Side-chain substitutions in a minibinder designed against DMP19

The target, a DMP19 C-terminal domain-containing protein from Burkholderiales, has the sequence: MTQSLSERASEISTAEVKKVDGDVFKLPEAFQTVVVIETAQGIIDNGGLEYFFESDFLSKPPYAFFVDVFRRIGAEGVAHCIEAASRMFPFPDAHLYEGKRQLWLDSVKHDETHEFVGLSRRACGDESVFRKLADYVEKNRHAFDGV

The starting design, a minibinder of 94 residues, has the sequence: MSVLFLLFLIIAHNRFFRNEFERLYRRYAPNYDELFDAFIDLVESTDEDADEDDFDDFFDSLSDEEKEVLERIMKRFENAYELLYYFAKRAFLR

The predicted pose of the binder on its target:
């Protein structure tokens, strides 16, 4: 066998999000889960929560949506970190206001004693996330067999 | 220009995507450290005038198993690159 279920799920979910122009809210739950986790954790692993919160995502999901998806696969550690950090923005609806997010992130990211930095370090490189995603994909195998 | 060579160029010339490739490799091919080191040596020896023949020579020197491993990781990298384009496109391009 030349392709694992994990590889197939990633390939299929990528193809499906392309069909909806990046609008993850139009995806069936299984494809949405793969797209959101692979993208978000990939960014987090590359640059911590700073890179994640600097990012704008198509369809502008609120951060509670990301928290819900991480919890869906049982990745409670990263879900908690995103939730706690997202509540630190001193203005409502932070997901809509890139400029305000950037100003606040710049004000805290160099302070090694700030809670945001601690949460970022905890979320970055959490190896359980992709294991839990693989488990989720296995439990939802039928979603990927018919595509 | 082959898709593998195009992906190689992205990895060689962009620190974010090189990091992404390395993480994917370590996650999905942890038993192929010598292949990883050889590929990264090629990446580090590549300049702006990268020659596809040098990449092809490297690839052709690999065993069939090593080719399969590298192709599988490059495919995962391609998917990760496309996800950034289609879900986080505007964030990445800023």
């Amino acid at each position: 066998m030349t392709q694992s279920l994990s590889e197939r799920a990633s390939e299929i979910s990528t193809a499906e999000v392309k069909k909806v122009d990046g609008d993850v809210f139009k995806l069936p739950e299984a494809f949405q889960t793969v797209v959101v986790i692979e993208t978000a954790q990939g960014i987090i692993d590359n640059g911590g929560l700073e890179y994640f919160f600097e990012s704008d995502f198509l369809s502008k999901p609120p951060y509670a949506f990301f928290v819900d998806v991480f919890r869906r696969i049982g990745a409670e550690g990263v879900a908690h970190c995103i939730e706690a950090a997202s509540r630190m923005f001193p203005f409502p609806d932070a997901h809509l206001y890139e400029g305000k997010r950037q100003l606040w992130l710049d004000s805290v990211k160099h302070d090694e004693t700030h809670e945001f930095v601690g949460l970022s370090r905890r979320a970055c490189g959490d190896e359980s996330v992709f294991r839990k995603l693989a488990d989720y994909v296995e439990k939802n195998r039928h979603a990927f067999d018919g595509v | 220009m082959s898709v593998l060579f195009l992906l190689f160029l992205i990895i060689a010339h962009n620190r974010f995507f090189r990091n992404e490739f390395e993480r994917l490799y370590r996650r999905y091919a942890p038993n192929y450290d010598e292949l990883f080191d050889a590929f990264i040596d090629l990446v580090e020896s590549t300049d702006e005038d990268a020659d596809e023949d040098d990449f092809d020579d490297f690839f052709d020197s690999l065993s069939d198993e090593e080719k399969e491993v590298l192709e599988r990781i490059m495919k995962r990298f391609e998917n990760a690159y496309e996800l950034l384009y289609y879900f986080a496109k505007r964030a990445f391009l800023r």

The site is largely helical. The binder's fifth helix runs from the target's N-terminus, past T14 and K18, to a hydrophobic patch that includes V24, V35, F57 and F66. Its second helix lies against the target's D45, N46 and Y51, and its C-terminal loop approaches target residues E54 to F57. All structures and binding effects described here are computed, and would need confirming by experiment. Substitutions always refer to the binder, and each candidate is built on, and compared with, the best design so far.

1. L93F alters a residue in the C-terminal loop that has no stable contact with the target. The upshot is that predicted binding improves. The phenylalanine makes no lasting contact either, so the interface does not explain the gain. L93F is carried forward.

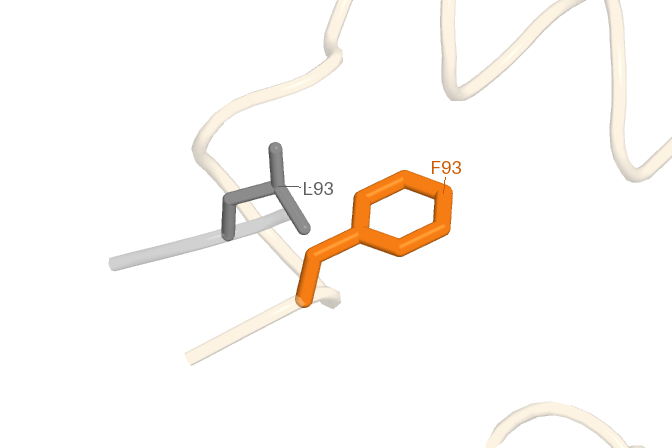
L93F, with no target residue near enough to draw; in the close-ups the old side chain is gray, the new one orange and target residues blue. Each close-up shows one of several predicted models, with close polar atoms joined by dashes; the text follows the consensus of the predictions, so the two can differ.

2. A80R replaces a fifth-helix alanine that has no persistent target contact. The predicted outcome is a loss of affinity. The arginine only grazes the target's E38, G42 and F130, and forms no salt bridge. A long, charged side chain may be costly to accommodate here without a firm partner, and the alanine stays.

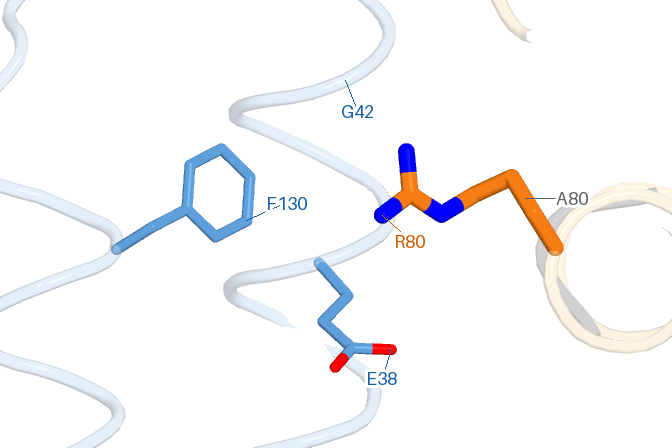
A80R beside target residues E38, G42 and F130.

3. E20L and F87W are made together. In the second helix, E20 brushes the target's G42 and N46; in the fifth, F87 packs against target V24, V35, V36, T39, F57, P61 and F66. The variant behaves as an improved binder in the prediction. L20 still only skims N46, whereas W87 keeps the phenylalanine's contacts, adds packing against target G22 and L58, and hydrogen-bonds to their backbones. The larger indole, with its NH donor, plausibly suits a hydrophobic pocket edged by exposed backbone, although this candidate cannot apportion the credit. Both substitutions are kept.

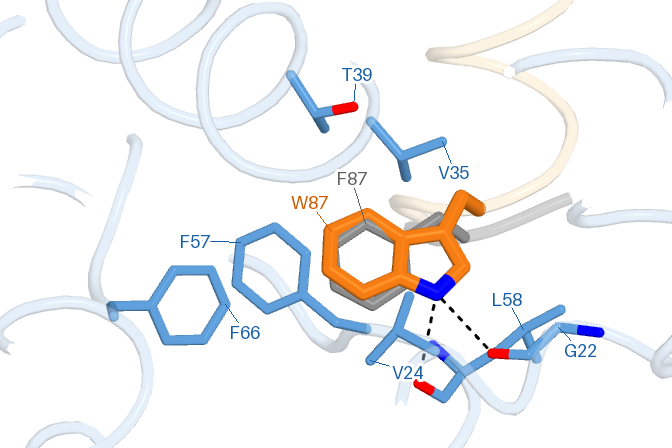
F87W among target residues G22, V24, V35, T39, F57, L58 and F66.

4. L20M changes the second-helix leucine that lightly touches the target's N46. Following this substitution, the modelled complex shows impaired binding. Methionine makes the same marginal contact, while binder N79 loses its hydrogen bonds to target S10 and T14. The local contacts offer no clear cause, and the leucine is retained.

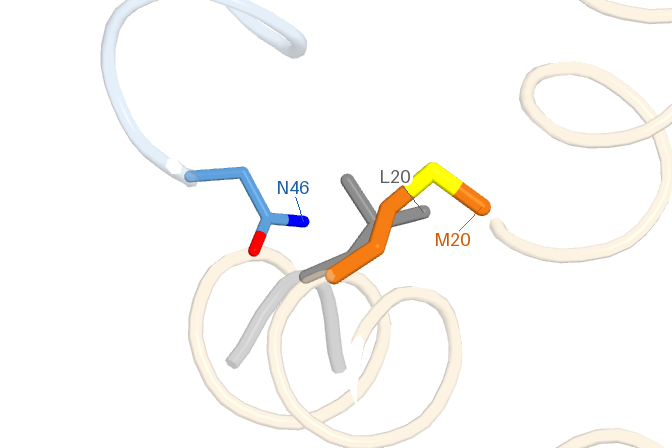
L20M next to target residue N46.

5. A double change is made, F16E with L84N. F16, in the second helix, rests on the target's N46 and Y51, and L84, in the fifth, on its T39 and I43. The outcome for predicted binding is a steep decline. E16 scarcely reaches the phenylalanine's partners, and N84 has no stable contact. Exchanging hydrophobic side chains for polar ones probably strips packing from this part of the site, though the share due to each is unknown. Neither is adopted.

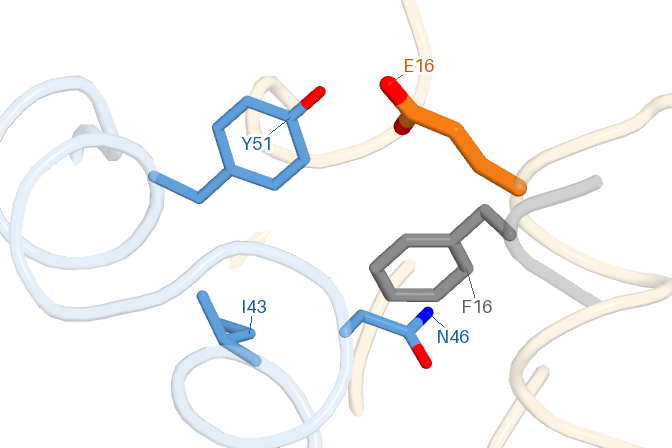
F16E with target residues I43, N46 and Y51.

6. W87L replaces the tryptophan lodged in the target's hydrophobic pocket between V24, F57 and F66. It weakens predicted binding. Leucine keeps the main-chain hydrogen bond to target L58 and packs against G22, V24, V35 and T39, but loses V36, F57, P61 and F66, along with the indole's hydrogen bonding. It appears too small to fill the pocket, so W87 stays.

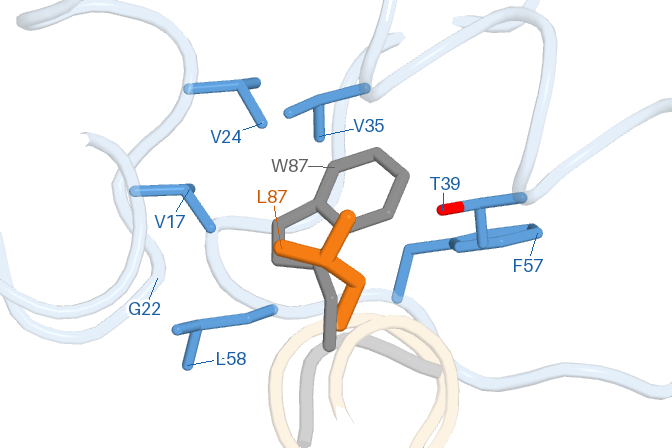
W87L among target residues V17, G22, V24, V35, T39, F57 and L58.

7. K89Y alters a loop lysine that lies against the target's L58 and shares a main-chain hydrogen bond with its D56. The result is that computed binding deteriorates. Tyrosine holds no lasting contact, and binder W87 loses its packing against target P61. Since even the main-chain bond disappears, the loop has probably shifted. The lysine remains.

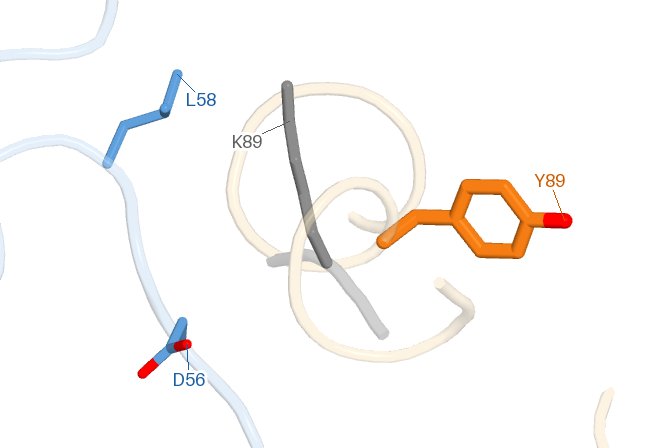
K89Y near target residues D56 and L58.

8. R90Y replaces the adjacent loop arginine, which forms a salt bridge with the target's E98. The predicted outcome is a large loss of affinity. Tyrosine packs against target Y51 and S55, but cannot reproduce the ion pair. With target E54 and D56 also nearby, positive charge seems to be worth more here than aromatic packing, and R90 is kept.

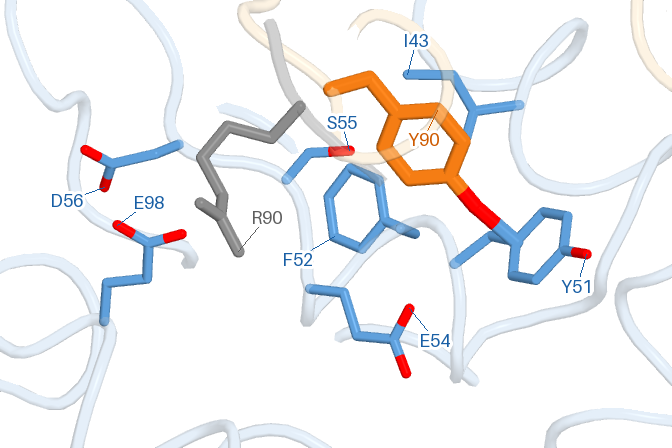
R90Y with target residues I43, Y51, F52, E54, S55, D56 and E98.

9. Y86V changes a fifth-helix tyrosine that packs against the target's V17, K18, G22 and L58 and hydrogen-bonds to the G22 backbone. In the model, the variant behaves as a compromised binder. Valine makes only glancing contact with these residues and has no hydroxyl to offer. Its shorter reach is the likely cause, perhaps compounded by a weak preference for helices. It is not taken further.

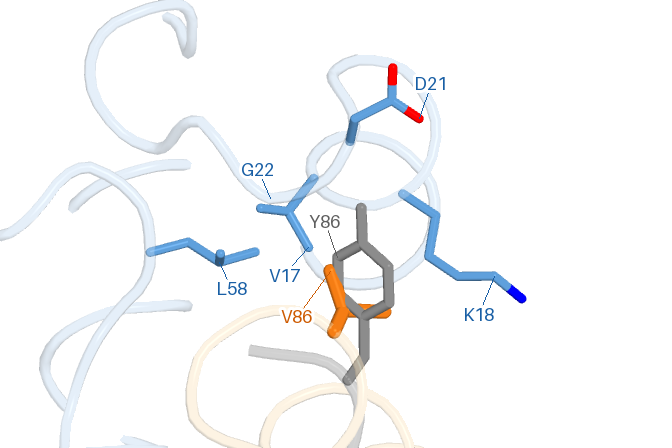
Y86V beside target residues V17, K18, D21, G22 and L58.

10. A88E replaces the alanine at the start of the C-terminal loop, which sits against the target's F57. Following this change, the complex shows severely impaired binding in the prediction. Glutamate keeps that contact and even adds hydrogen bonds to target S55 and the D56 backbone. These probably fail to repay the cost of partly burying a carboxylate beside an aromatic ring and an acidic loop. The alanine is retained.

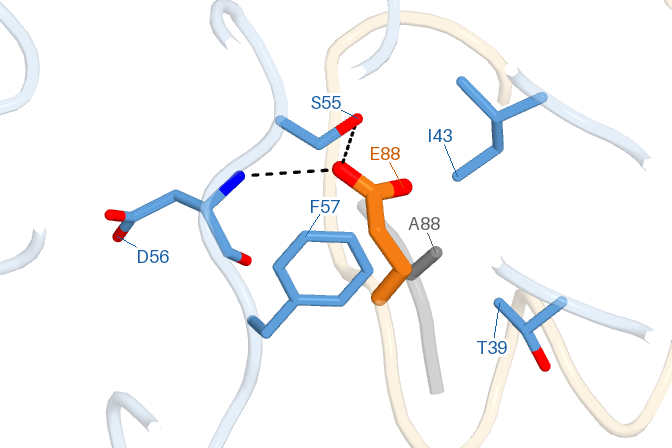
A88E with target residues T39, I43, S55, D56 and F57.

11. The change W87V is made to the tryptophan that spans the target's pocket from G22 to F66. The outcome for computed binding is a decline. Valine preserves the main-chain bond to target L58 but packs only against V17 and T39. As with leucine, a smaller aliphatic side chain presumably leaves much of the pocket empty, and W87 is again kept.

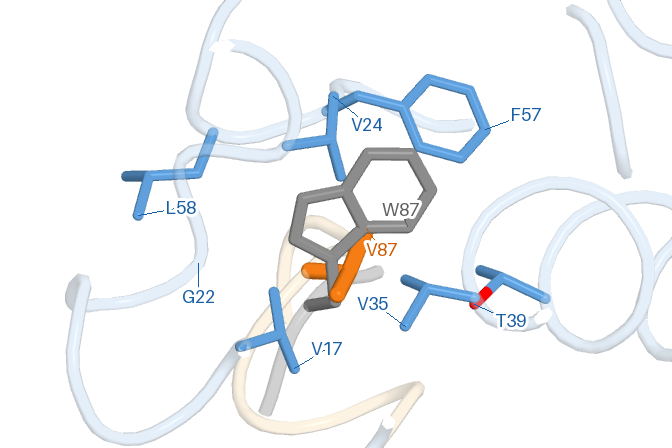
W87V among target residues V17, G22, V24, V35, T39, F57 and L58.

12. R72A shortens a fifth-helix arginine that, in the best design so far, only brushes the target's Q3 and E7. It has essentially no effect on predicted binding. The alanine just reaches target M1. Although R72 forms a salt bridge with E7 in the starting model, this peripheral pairing appears dispensable. With nothing gained, the arginine stays.

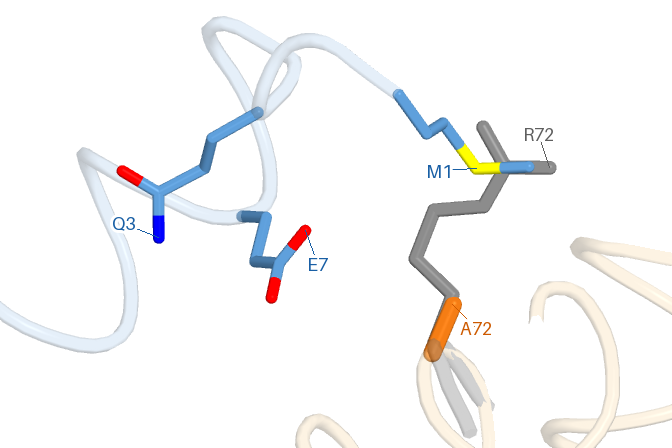
R72A near target residues M1, Q3 and E7.

13. F16Y adds a hydroxyl to the second-helix ring that packs against the target's N46 and Y51. The upshot is that modelled binding deteriorates. Tyrosine keeps both contacts, and a backbone hydrogen bond to N46 appears, but binder N19 loses its own hydrogen bond and packing with that residue. The extra polar group may fit poorly, though the contacts do not settle the matter. F16 remains.

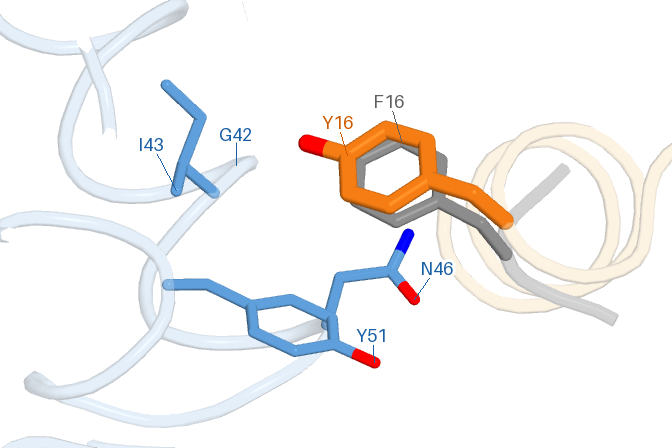
F16Y with target residues G42, I43, N46 and Y51.

14. L83Q replaces a fifth-helix leucine that packs against the target's T14 and V35. The predicted outcome is a gain of affinity. Glutamine preserves this packing and adds hydrogen bonds to target T14, E38 and T39. Elsewhere, binder F16 gains contact with target I43, and binder R27 regains its salt bridge with target D45. The amide probably satisfies polar groups that leucine could only cover. L83Q is carried forward.

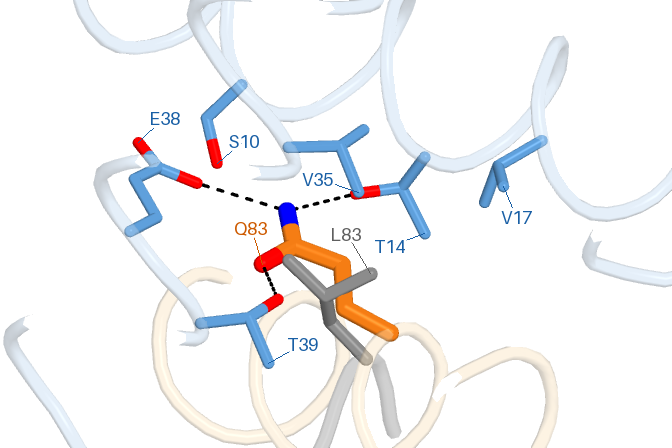
L83Q among target residues S10, T14, V17, V35, E38 and T39.

15. F16L changes the phenylalanine that now lies against the target's I43, N46 and Y51, with a backbone hydrogen bond to N46. The variant is predicted to be a much poorer binder. Leucine retains only Y51, and binder N19 again loses its hydrogen bond to N46. Taken with the tyrosine result, this suggests that the surface prefers a broad, nonpolar ring and that hydrophobicity alone is insufficient. F16 is kept.

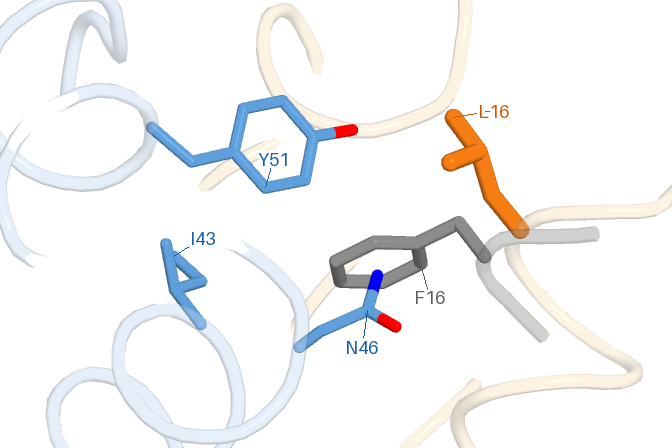
F16L with target residues I43, N46 and Y51.

16. R76Q replaces a fifth-helix arginine that packs against the target's S6 and E7 and hydrogen-bonds to S6. Following this substitution, the computed complex shows impaired binding. Glutamine touches only E7, and salt bridges are lost from binder K75 to target E11 and from binder R27 to target D45 and E127. Arginine's reach and charge probably help to seat the binder on this acidic surface, so it stays.

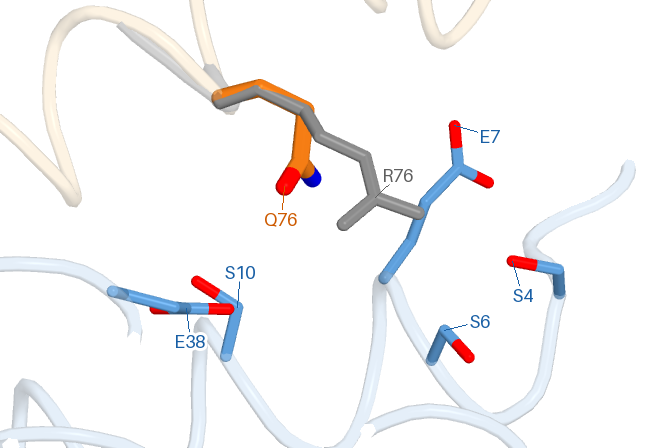
R76Q beside target residues S4, S6, E7, S10 and E38.

17. R76L and F92K are introduced together. R76 contacts the target's S6 and E7, while F92, in the C-terminal loop, packs against its I43. The outcome for predicted binding is a sharp decline. Like glutamine, L76 keeps only E7, and the salt bridges of binder R27 again disappear. K92 leaves I43 and merely grazes target E54 and Q102. Losing both a polar anchor and hydrophobic cover may account for the size of the drop, but the two effects cannot be separated. Neither substitution is kept.

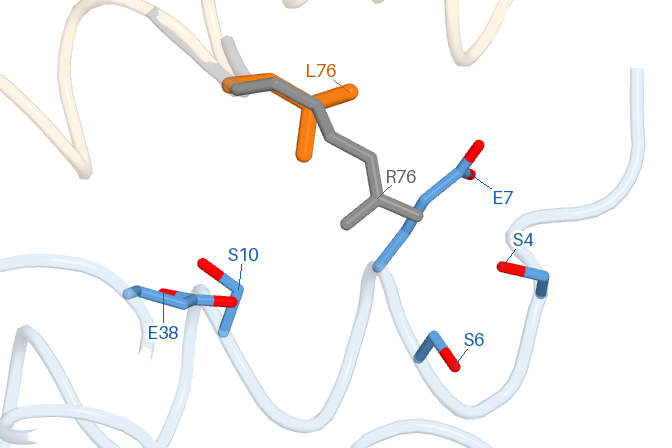
R76L beside target residues S4, S6, E7, S10 and E38.

The best design overall is candidate 14, which carries E20L, L83Q, F87W and L93F. It is predicted to bind far better than the starting design, and its interface is modelled with confidence. Its sequence is: MSVLFLLFLIIAHNRFFRNLFERLYRRYAPNYDELFDAFIDLVESTDEDADEDDFDDFFDSLSDEEKEVLERIMKRFENAYEQLYYWAKRAFFR

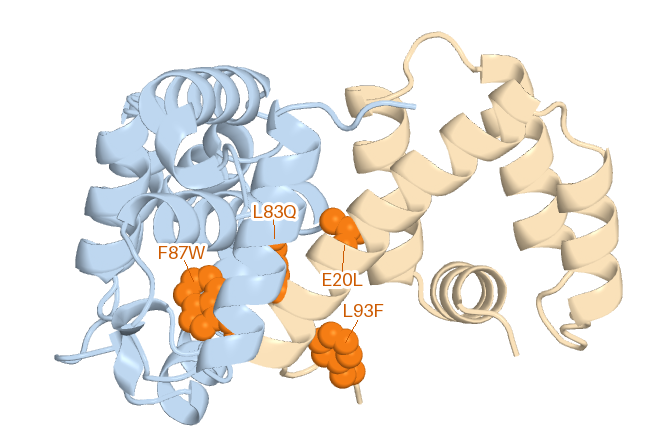
The final complex, with the target in pale blue, the binder in pale orange and the side chains that differ from the start as orange spheres.

For this target, the predictions favor a large aromatic side chain at binder position 87, with tryptophan filling the hydrophobic pocket and bonding to the backbone at its rim. They also favor tyrosine at 86, phenylalanine at 16, and glutamine at 83, where the target's T14, E38 and T39 offer hydrogen-bonding partners. Hydrophobic residues at 84 and 92 cover target I43, although each is tested only alongside another substitution. Arginine at 76 and 90 and lysine at 89 suit the acidic margins of the site, while the arginine at 72 appears optional. Leucine at 20 and phenylalanine at 93 belong to the favored design without a clear structural explanation.

The predictions disfavor shrinking the aromatic residues at 16, 86 and 87, adding a hydroxyl at 16, giving up the basic residues at 76, 89 and 90, and placing arginine at 80 or glutamate at 88 in place of alanine. New hydrogen bonds appear to help when they pair polar groups while preserving packing, as at 83, but not when they bring negative charge against an acidic loop, as at 88.